# Nanobody substitutions against a Campylobacterota thioredoxin family protein

A surface that mixes charged and nonpolar side chains poses a chemical problem: a binder must cover greasy patches while compensating the polar groups it strips of water. The target here, a thioredoxin family protein from Campylobacterota, presents such a surface to a nanobody. All structures and changes in binding below come from computation, not experiment.

Target sequence: MEVNLLKKIIKEKEAIIVYFSGENCSVCKVLQPKIKETIKNNFEKINFLEIKTEDYPLTCGEYSIFSIPTILVFLDGKEFARYGRNISIAQFIQNTSRPYNLLFG

Starting nanobody: EVQLQESGGGLVQAGGSLRLSCAASGSTSGISFMGWYRQAPGKQREVVAVIRSGGGIPYVDSVKGRFTISRDNAKNTVYLQMNSLKPEDTAVYYCNVLIETHFLTMEWGKGTLVTVSS

Residues are numbered sequentially along each chain, not by an antibody scheme. Every substitution is in the binder, and each trial modifies the incumbent, the best design so far. The starting design has no reliably modelled position on the target.

## Trial 1: Arg52Lys, Phe103Tyr and Leu104Phe

Q: How does Arg52Lys in the CDR2 loop fare with Phe103Tyr and Leu104Phe in CDR3?

A: The variant ranks worse. It keeps the positive charge while adding a hydroxyl and an aromatic ring, but neither design docks convincingly, so contacts cannot explain the result.

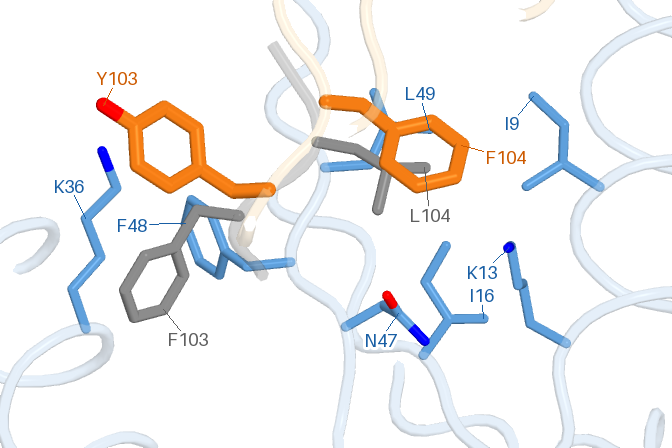
Leu104Phe and Phe103Tyr with target Ile9, Lys36, Phe48 and Leu49, showing old side chains in gray, new ones in orange and target residues in blue. Here and below, any dashes link polar atoms that lie close in one sampled model; the text goes by what most predictions agree on, which may be fewer bonds.

## Trial 2: Leu104Val

Q: What does Leu104Val do on its own?

A: It is predicted to diminish binding. Valine is shorter and branches nearer the backbone, but with the binder's placement still uncertain, the cause is unknown.

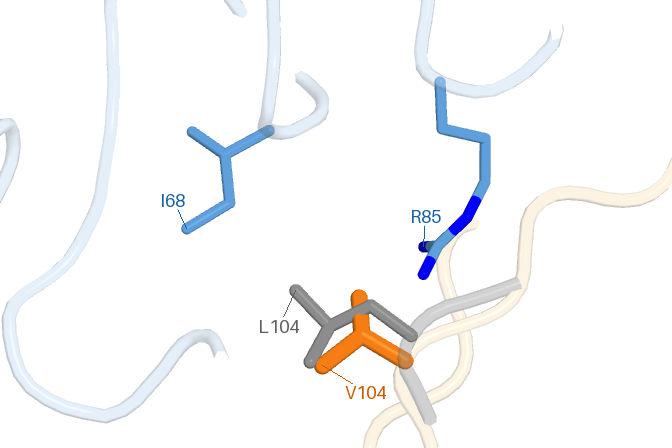
Leu104Val with target Ile68 and Arg85, the old binder laid onto the new pose.

## Trial 3: Arg52Phe

Q: What follows from Arg52Phe?

A: It is predicted to be damaging. A nonpolar ring replaces a flexible cation in CDR2, again without a trustworthy interface to interpret.

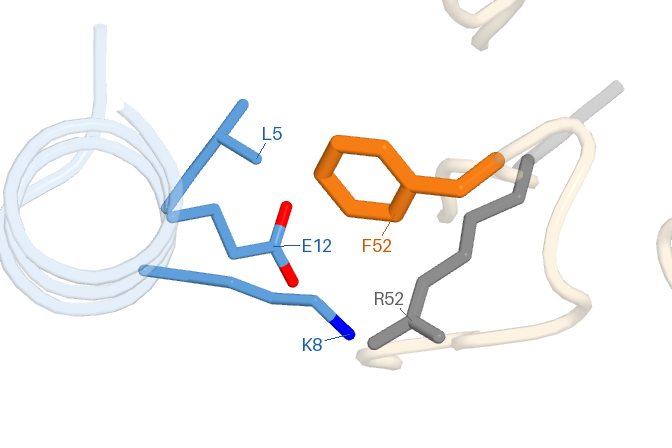
Arg52Phe with target Leu5, Lys8 and Glu12.

## Trial 4: Arg52Pro, Tyr59Asp and His102Asn

Q: How do Arg52Pro and Tyr59Asp in CDR2 combine with His102Asn in CDR3?

A: Together they rank worse. Backbone flexibility, charge and size all change, and the pose stays unresolved, so no single substitution can be blamed. The starting design remains the incumbent.

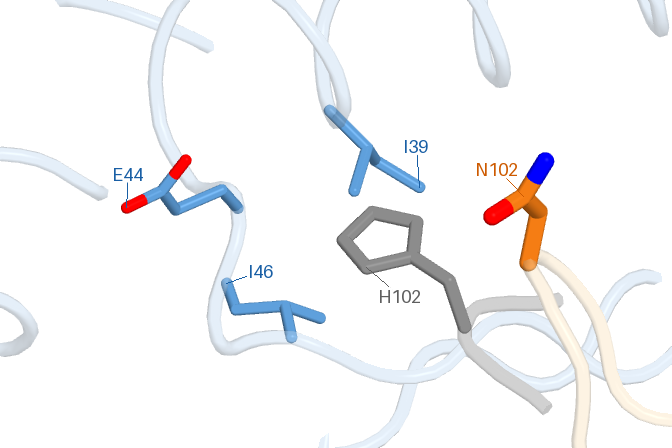
His102Asn with target Ile39, Glu44 and Ile46.

## Trial 5: His102Gln

Q: What is the effect of His102Gln?

A: It is predicted to boost binding greatly and is carried forward. A well-defined pose now appears. The Gln102 side chain hydrogen-bonds to the backbone of target Phe43, Glu44 and Ile46 and rests against Glu44. Its own backbone bonds to target Asn47 and to the backbone of Phe48, both in a strand.

Glutamine's flexible amide can donate and accept hydrogen bonds, and probably reaches this target loop in a way that histidine's rigid ring cannot.

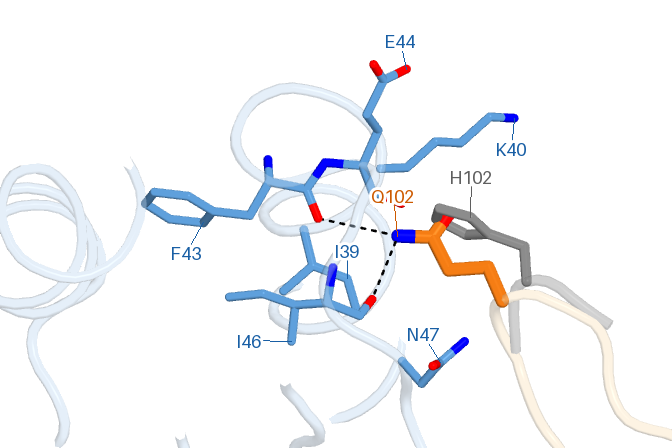
His102Gln with target Ile39, Phe43, Glu44, Ile46 and Asn47.

## Trial 6: Phe103Lys

Q: How does the new incumbent respond to Phe103Lys?

A: The substitution is predicted to destabilize the complex severely. Phe103 lies against target Lys36, Ile39 and Phe48, between a helix and the strand, whereas the lysine variant has no dependable pose. Losing the ring probably matters, and a positive charge near target Lys36 may add to the cost.

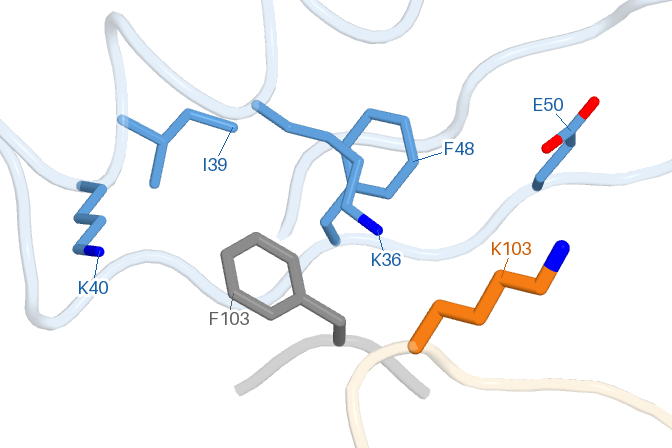
Phe103Lys with target Lys36, Ile39, Lys40 and Phe48.

## Trial 7: Phe103Ser

Q: What about Phe103Ser at the same position?

A: It ranks far worse, and the defined pose disappears. Serine is uncharged, so repulsion cannot explain both results. The likelier common cause is lost nonpolar contact with target Ile39 and Phe48.

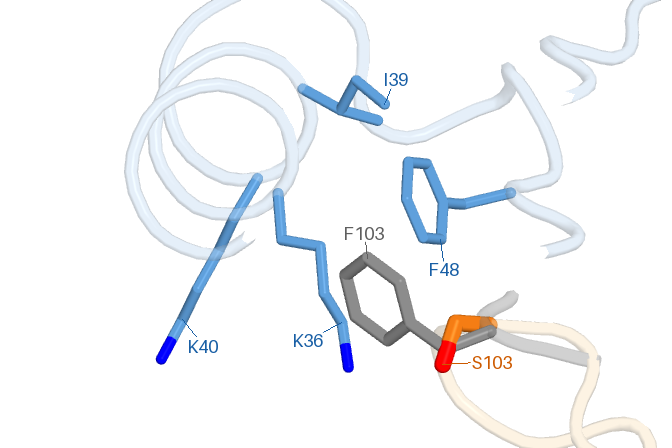
Phe103Ser with target Lys36, Ile39 and Phe48.

## Trial 8: Leu98Phe, Gln102Ile and Phe103Leu

Q: What happens with Leu98Phe, Gln102Ile and Phe103Leu, all in CDR3?

A: Binding is predicted to diminish sharply, and the binder can no longer be placed reliably. Leu98, which touches target Ile9, grows bulkier, position 102 loses its hydrogen-bonding amide, and position 103 loses its ring. Any of these could contribute.

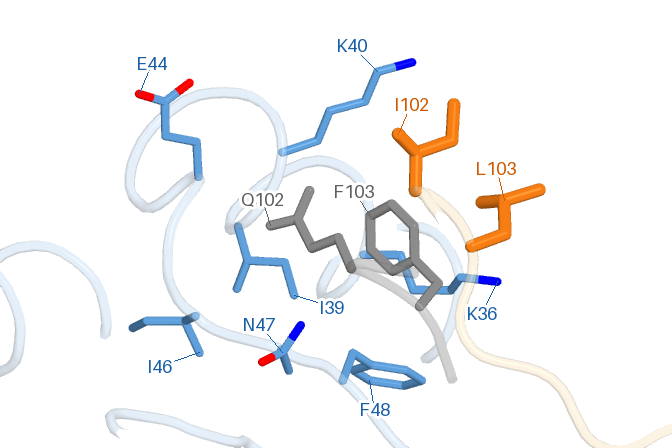
Gln102Ile and Phe103Leu with target Ile39, Glu44, Ile46 and Phe48, the variant laid onto the earlier design's pose.

## Trial 9: Arg52Ser, Leu98Ile and Met106Ile

Q: How does Arg52Ser fare alongside Leu98Ile and Met106Ile in CDR3?

A: The set is predicted to be tolerated, with no real gain, and is not kept. Ser52 gives up a salt bridge to target Glu12 but also removes a positive charge near target Lys8. Leu98 and Met106 rest on target Ile9 and Met1 respectively, whereas the isoleucines only graze that region. Meanwhile, binder Phe33 gains contact with target Ile9, and binder Ile57 with target Lys8. Gains and losses may cancel.

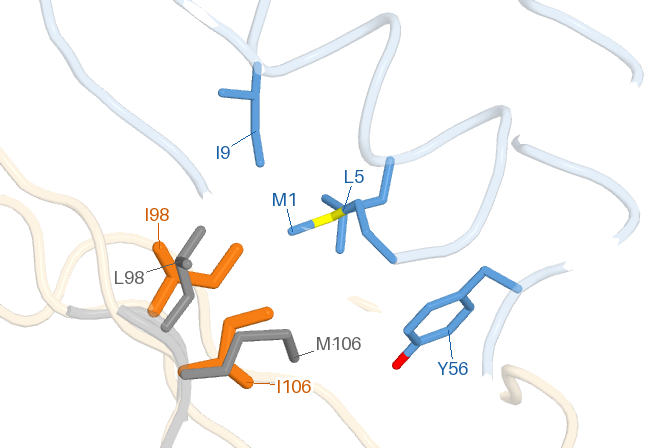
Leu98Ile and Met106Ile with target Met1, Leu5 and Ile9.

## Trial 10: Leu104Pro

Q: What does Leu104Pro do?

A: It is predicted to be highly damaging, leaving no credible pose. Leu104 contacts target Asn47 and Leu49 and shares a backbone hydrogen bond with target Phe48. Proline lacks a backbone NH and restricts the chain's shape, so it probably disrupts this strand pairing.

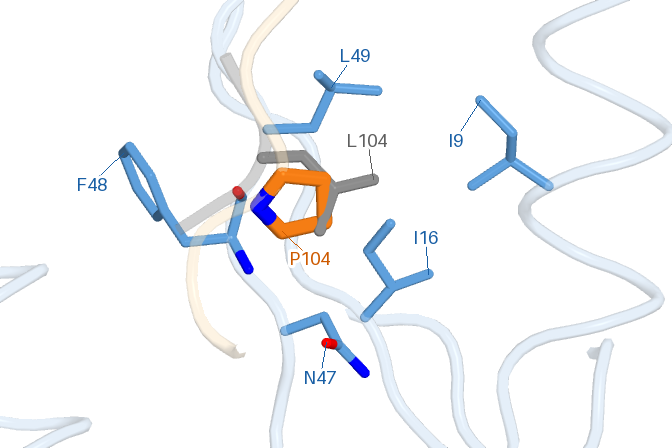
Leu104Pro with target Asn47, Phe48 and Leu49.

## Trial 11: Phe103Leu

Q: How does Phe103Leu perform alone?

A: It ranks far worse, and the pose is lost again. This substitution alone could therefore account for trial 8. Since leucine is also hydrophobic, the patch formed by target Lys36, Ile39 and Phe48 seems to need the size or flat face of a ring.

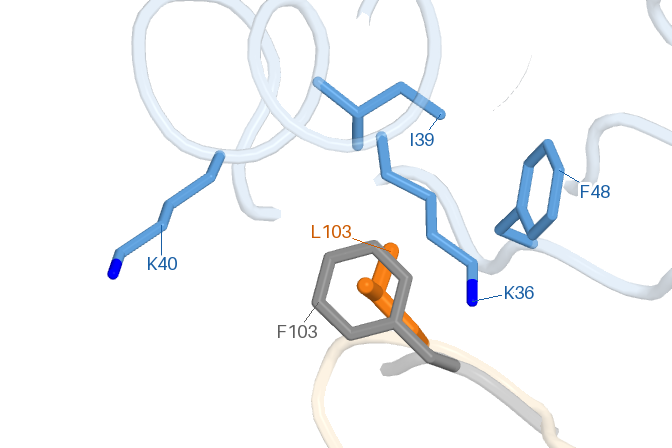
Phe103Leu with target Lys36, Ile39 and Phe48.

## Trial 12: Phe33Tyr

Q: What comes of Phe33Tyr in CDR1?

A: It is predicted to stabilize the complex and joins the incumbent. Phe33 touches Leu5 and Lys8 on the target's first helix. Tyr33 instead lies against Leu5, Ile9 and Glu12 and hydrogen-bonds to Glu12. Tyrosine appears to suit this mixed surface by offering a ring to the nonpolar residues and a hydroxyl to the carboxylate.

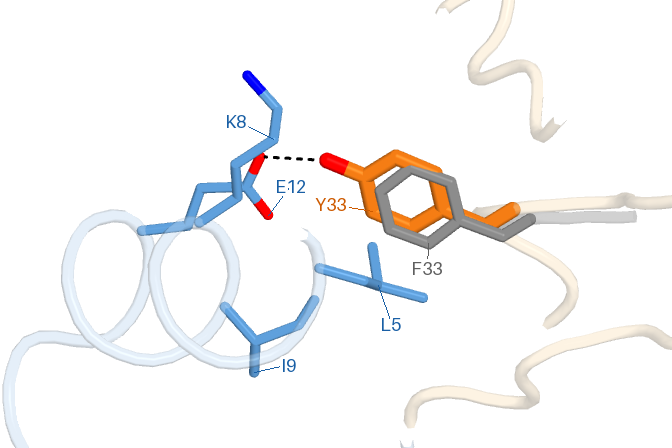
Phe33Tyr with target Leu5, Lys8, Ile9 and Glu12.

## Trial 13: Tyr33Asp

Q: How does Tyr33Asp compare?

A: It is predicted to diminish binding greatly. Asp33 merely brushes target Leu5, the contacts with Ile9 and Glu12 vanish, and binder Leu98 loses contact with target Met1. A short acid probably covers the helix poorly and may repel Glu12.

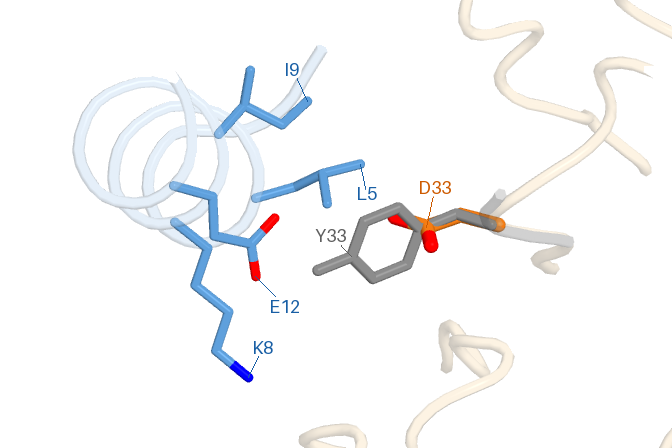
Tyr33Asp with target Leu5, Ile9 and Glu12.

## Trial 14: Gly56Asp

Q: What is the effect of Gly56Asp in CDR2?

A: It ranks about level with the incumbent and is not adopted. Neither residue makes lasting contact with the target, so the added charge probably stays in water.

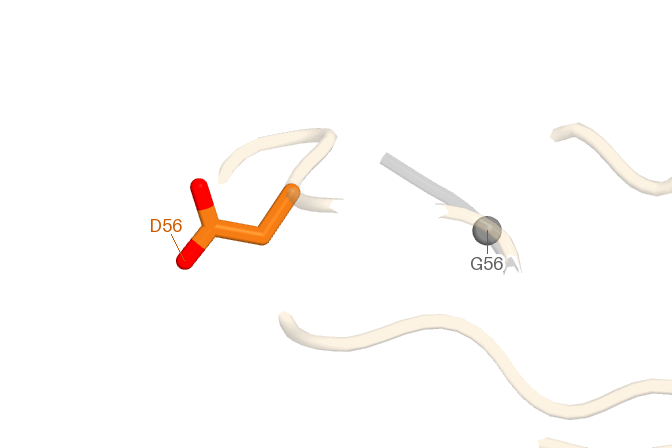
Gly56Asp, the old binder laid onto the new pose, with no target residue close enough to draw.

## Trial 15: Leu98Ile, Thr101Gly and Met106Ile

Q: What results from Leu98Ile, Thr101Gly and Met106Ile in CDR3?

A: The combination is predicted to be advantageous, and all three enter the incumbent. Gly101 keeps threonine's backbone hydrogen bond to target Asn47, while both isoleucines touch the region around target Met1 more lightly than their predecessors.

Elsewhere, binder Val50 gains contact with target Leu5, Leu104 trades target Leu49 for Lys13, and Tyr33 leaves target Ile9. Binder Glu100 also escapes the like charge of target Glu12. Glycine's flexibility may let the loop settle differently, but it is not tested alone, so the credit belongs to the set.

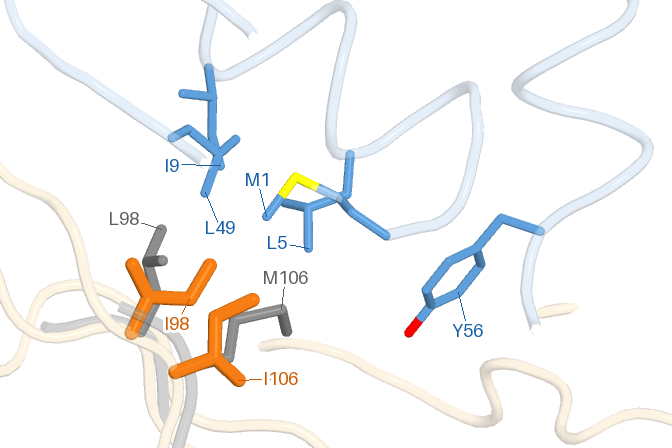
Leu98Ile and Met106Ile with target Met1, Leu5, Ile9 and Leu49.

## Trial 16: Pro58Glu

Q: How does Pro58Glu in CDR2 affect the design?

A: It is predicted to destabilize the complex substantially. Pro58 has no persistent target contact, while Glu58 lies against target Lys8 and forms a salt bridge with it. Binder Ile98, Leu104 and Ile106 also gain contacts. However, binder Tyr33, Val47 and Val50 lose their packing against target Glu12, Glu2 and Leu5 respectively. An exposed salt bridge may be too weak to repay those losses or the loss of proline's rigidity.

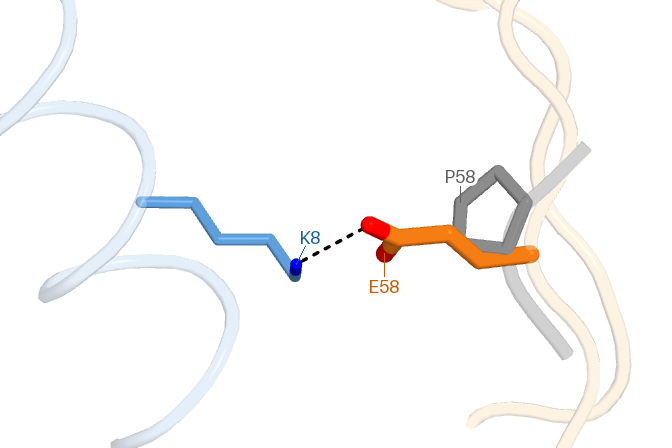
Pro58Glu with target Lys8, the old binder laid onto the new pose.

## Trial 17: Arg52Ser

Q: What does Arg52Ser do by itself?

A: It is predicted to be tolerated, leaving the ranking essentially unchanged, and Arg52 stays. The salt bridge to target Glu12 disappears with nothing in its place, which suggests that this ion pair contributes little.

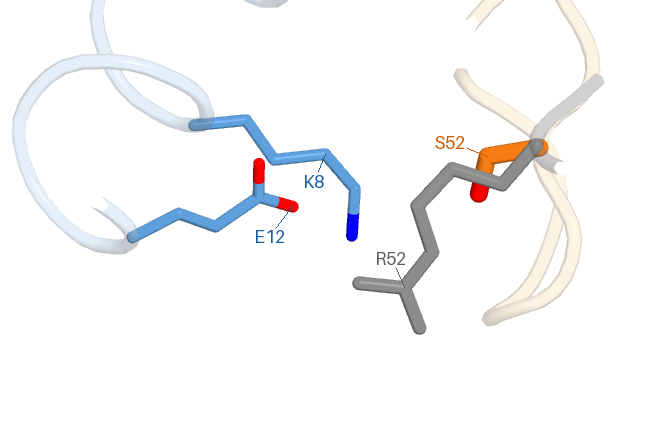
Arg52Ser with target Lys8 and Glu12.

## Trial 18: Gly56Asp

Q: How does Gly56Asp fare in the current incumbent?

A: It again ranks about the same and is not kept. Position 56 remains clear of the target. Binder Tyr37 gains a hydrogen bond to target Glu2 while Val50 loses contact with target Leu5, with no evident net effect.

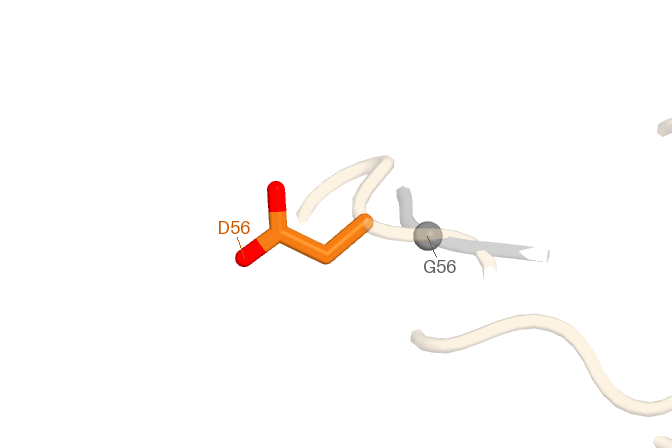
Gly56Asp, with no target residue near enough to be shown.

## Trial 19: Gly56Asp, Pro58Glu and Glu100Asp

Q: What happens when Gly56Asp and Pro58Glu accompany Glu100Asp in CDR3?

A: The trio is predicted to be very damaging. Asp56 makes no stable contact, Glu58 pairs with target Lys8, and Asp100 preserves the salt bridge to target Lys13. Binder Tyr33 and Ile106 gain contact with target Ile9 and Leu49 respectively, but Tyr33 and Val50 again lose their packing against target Glu12 and Leu5. The resemblance to trial 16 points to Pro58Glu, leaving the effect of Glu100Asp unknown.

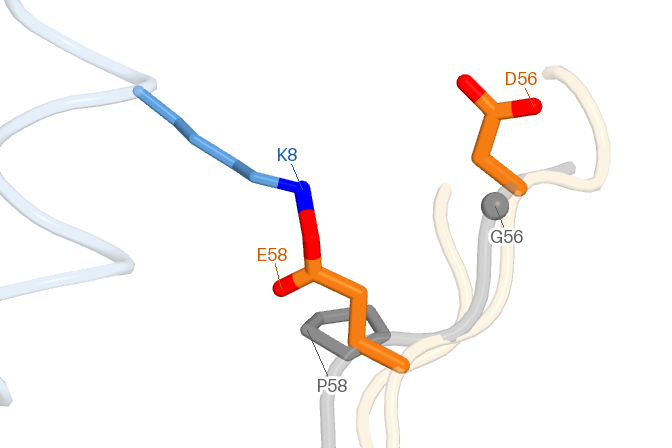
Pro58Glu and Gly56Asp with target Lys8.

## What this target wants from a binder

The best design comes from trial 15 and carries Phe33Tyr, Leu98Ile, Thr101Gly, His102Gln and Met106Ile. It ranks far better than the start, and its interface is predicted with confidence.

Final nanobody: EVQLQESGGGLVQAGGSLRLSCAASGSTSGISYMGWYRQAPGKQREVVAVIRSGGGIPYVDSVKGRFTISRDNAKNTVYLQMNSLKPEDTAVYYCNVIIEGQFLTIEWGKGTLVTVSS

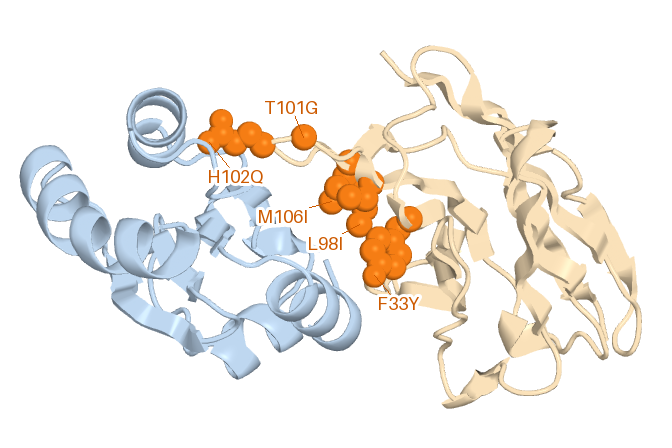
The final complex, with the target in pale blue, the binder in pale orange and the side chains that differ from the start as orange spheres.

The predictions favor a CDR3 that runs along the target strand at Asn47 and Phe48. They favor glutamine at binder position 102, whose amide reaches the backbone of target Ile39, Phe43, Glu44 and Ile46. Next to it, they favor phenylalanine at 103 against target Lys36, Ile39 and Phe48, and a residue such as leucine at 104 that can pair with the strand through its backbone.

On the target's first helix, the models prefer tyrosine at binder position 33, covering Leu5 and hydrogen-bonding to Glu12. Ile98, Gly101 and Ile106 are favored as a group. Binder Val50 and the framework residues Val47 and Gln44 extend the interface to target Leu5, Glu2 and Pro57 respectively.

The predictions argue against lysine, serine or leucine at binder position 103, proline at 104, aspartate at 33 and glutamate in place of Pro58. Salt bridges alone are a poor guide: binder Glu100 keeps one with target Lys13, but that of Arg52 appears dispensable, and adding one at 58 accompanies much weaker predicted binding. Backbone hydrogen bonds and well-fitted aromatic rings have the clearest computed support.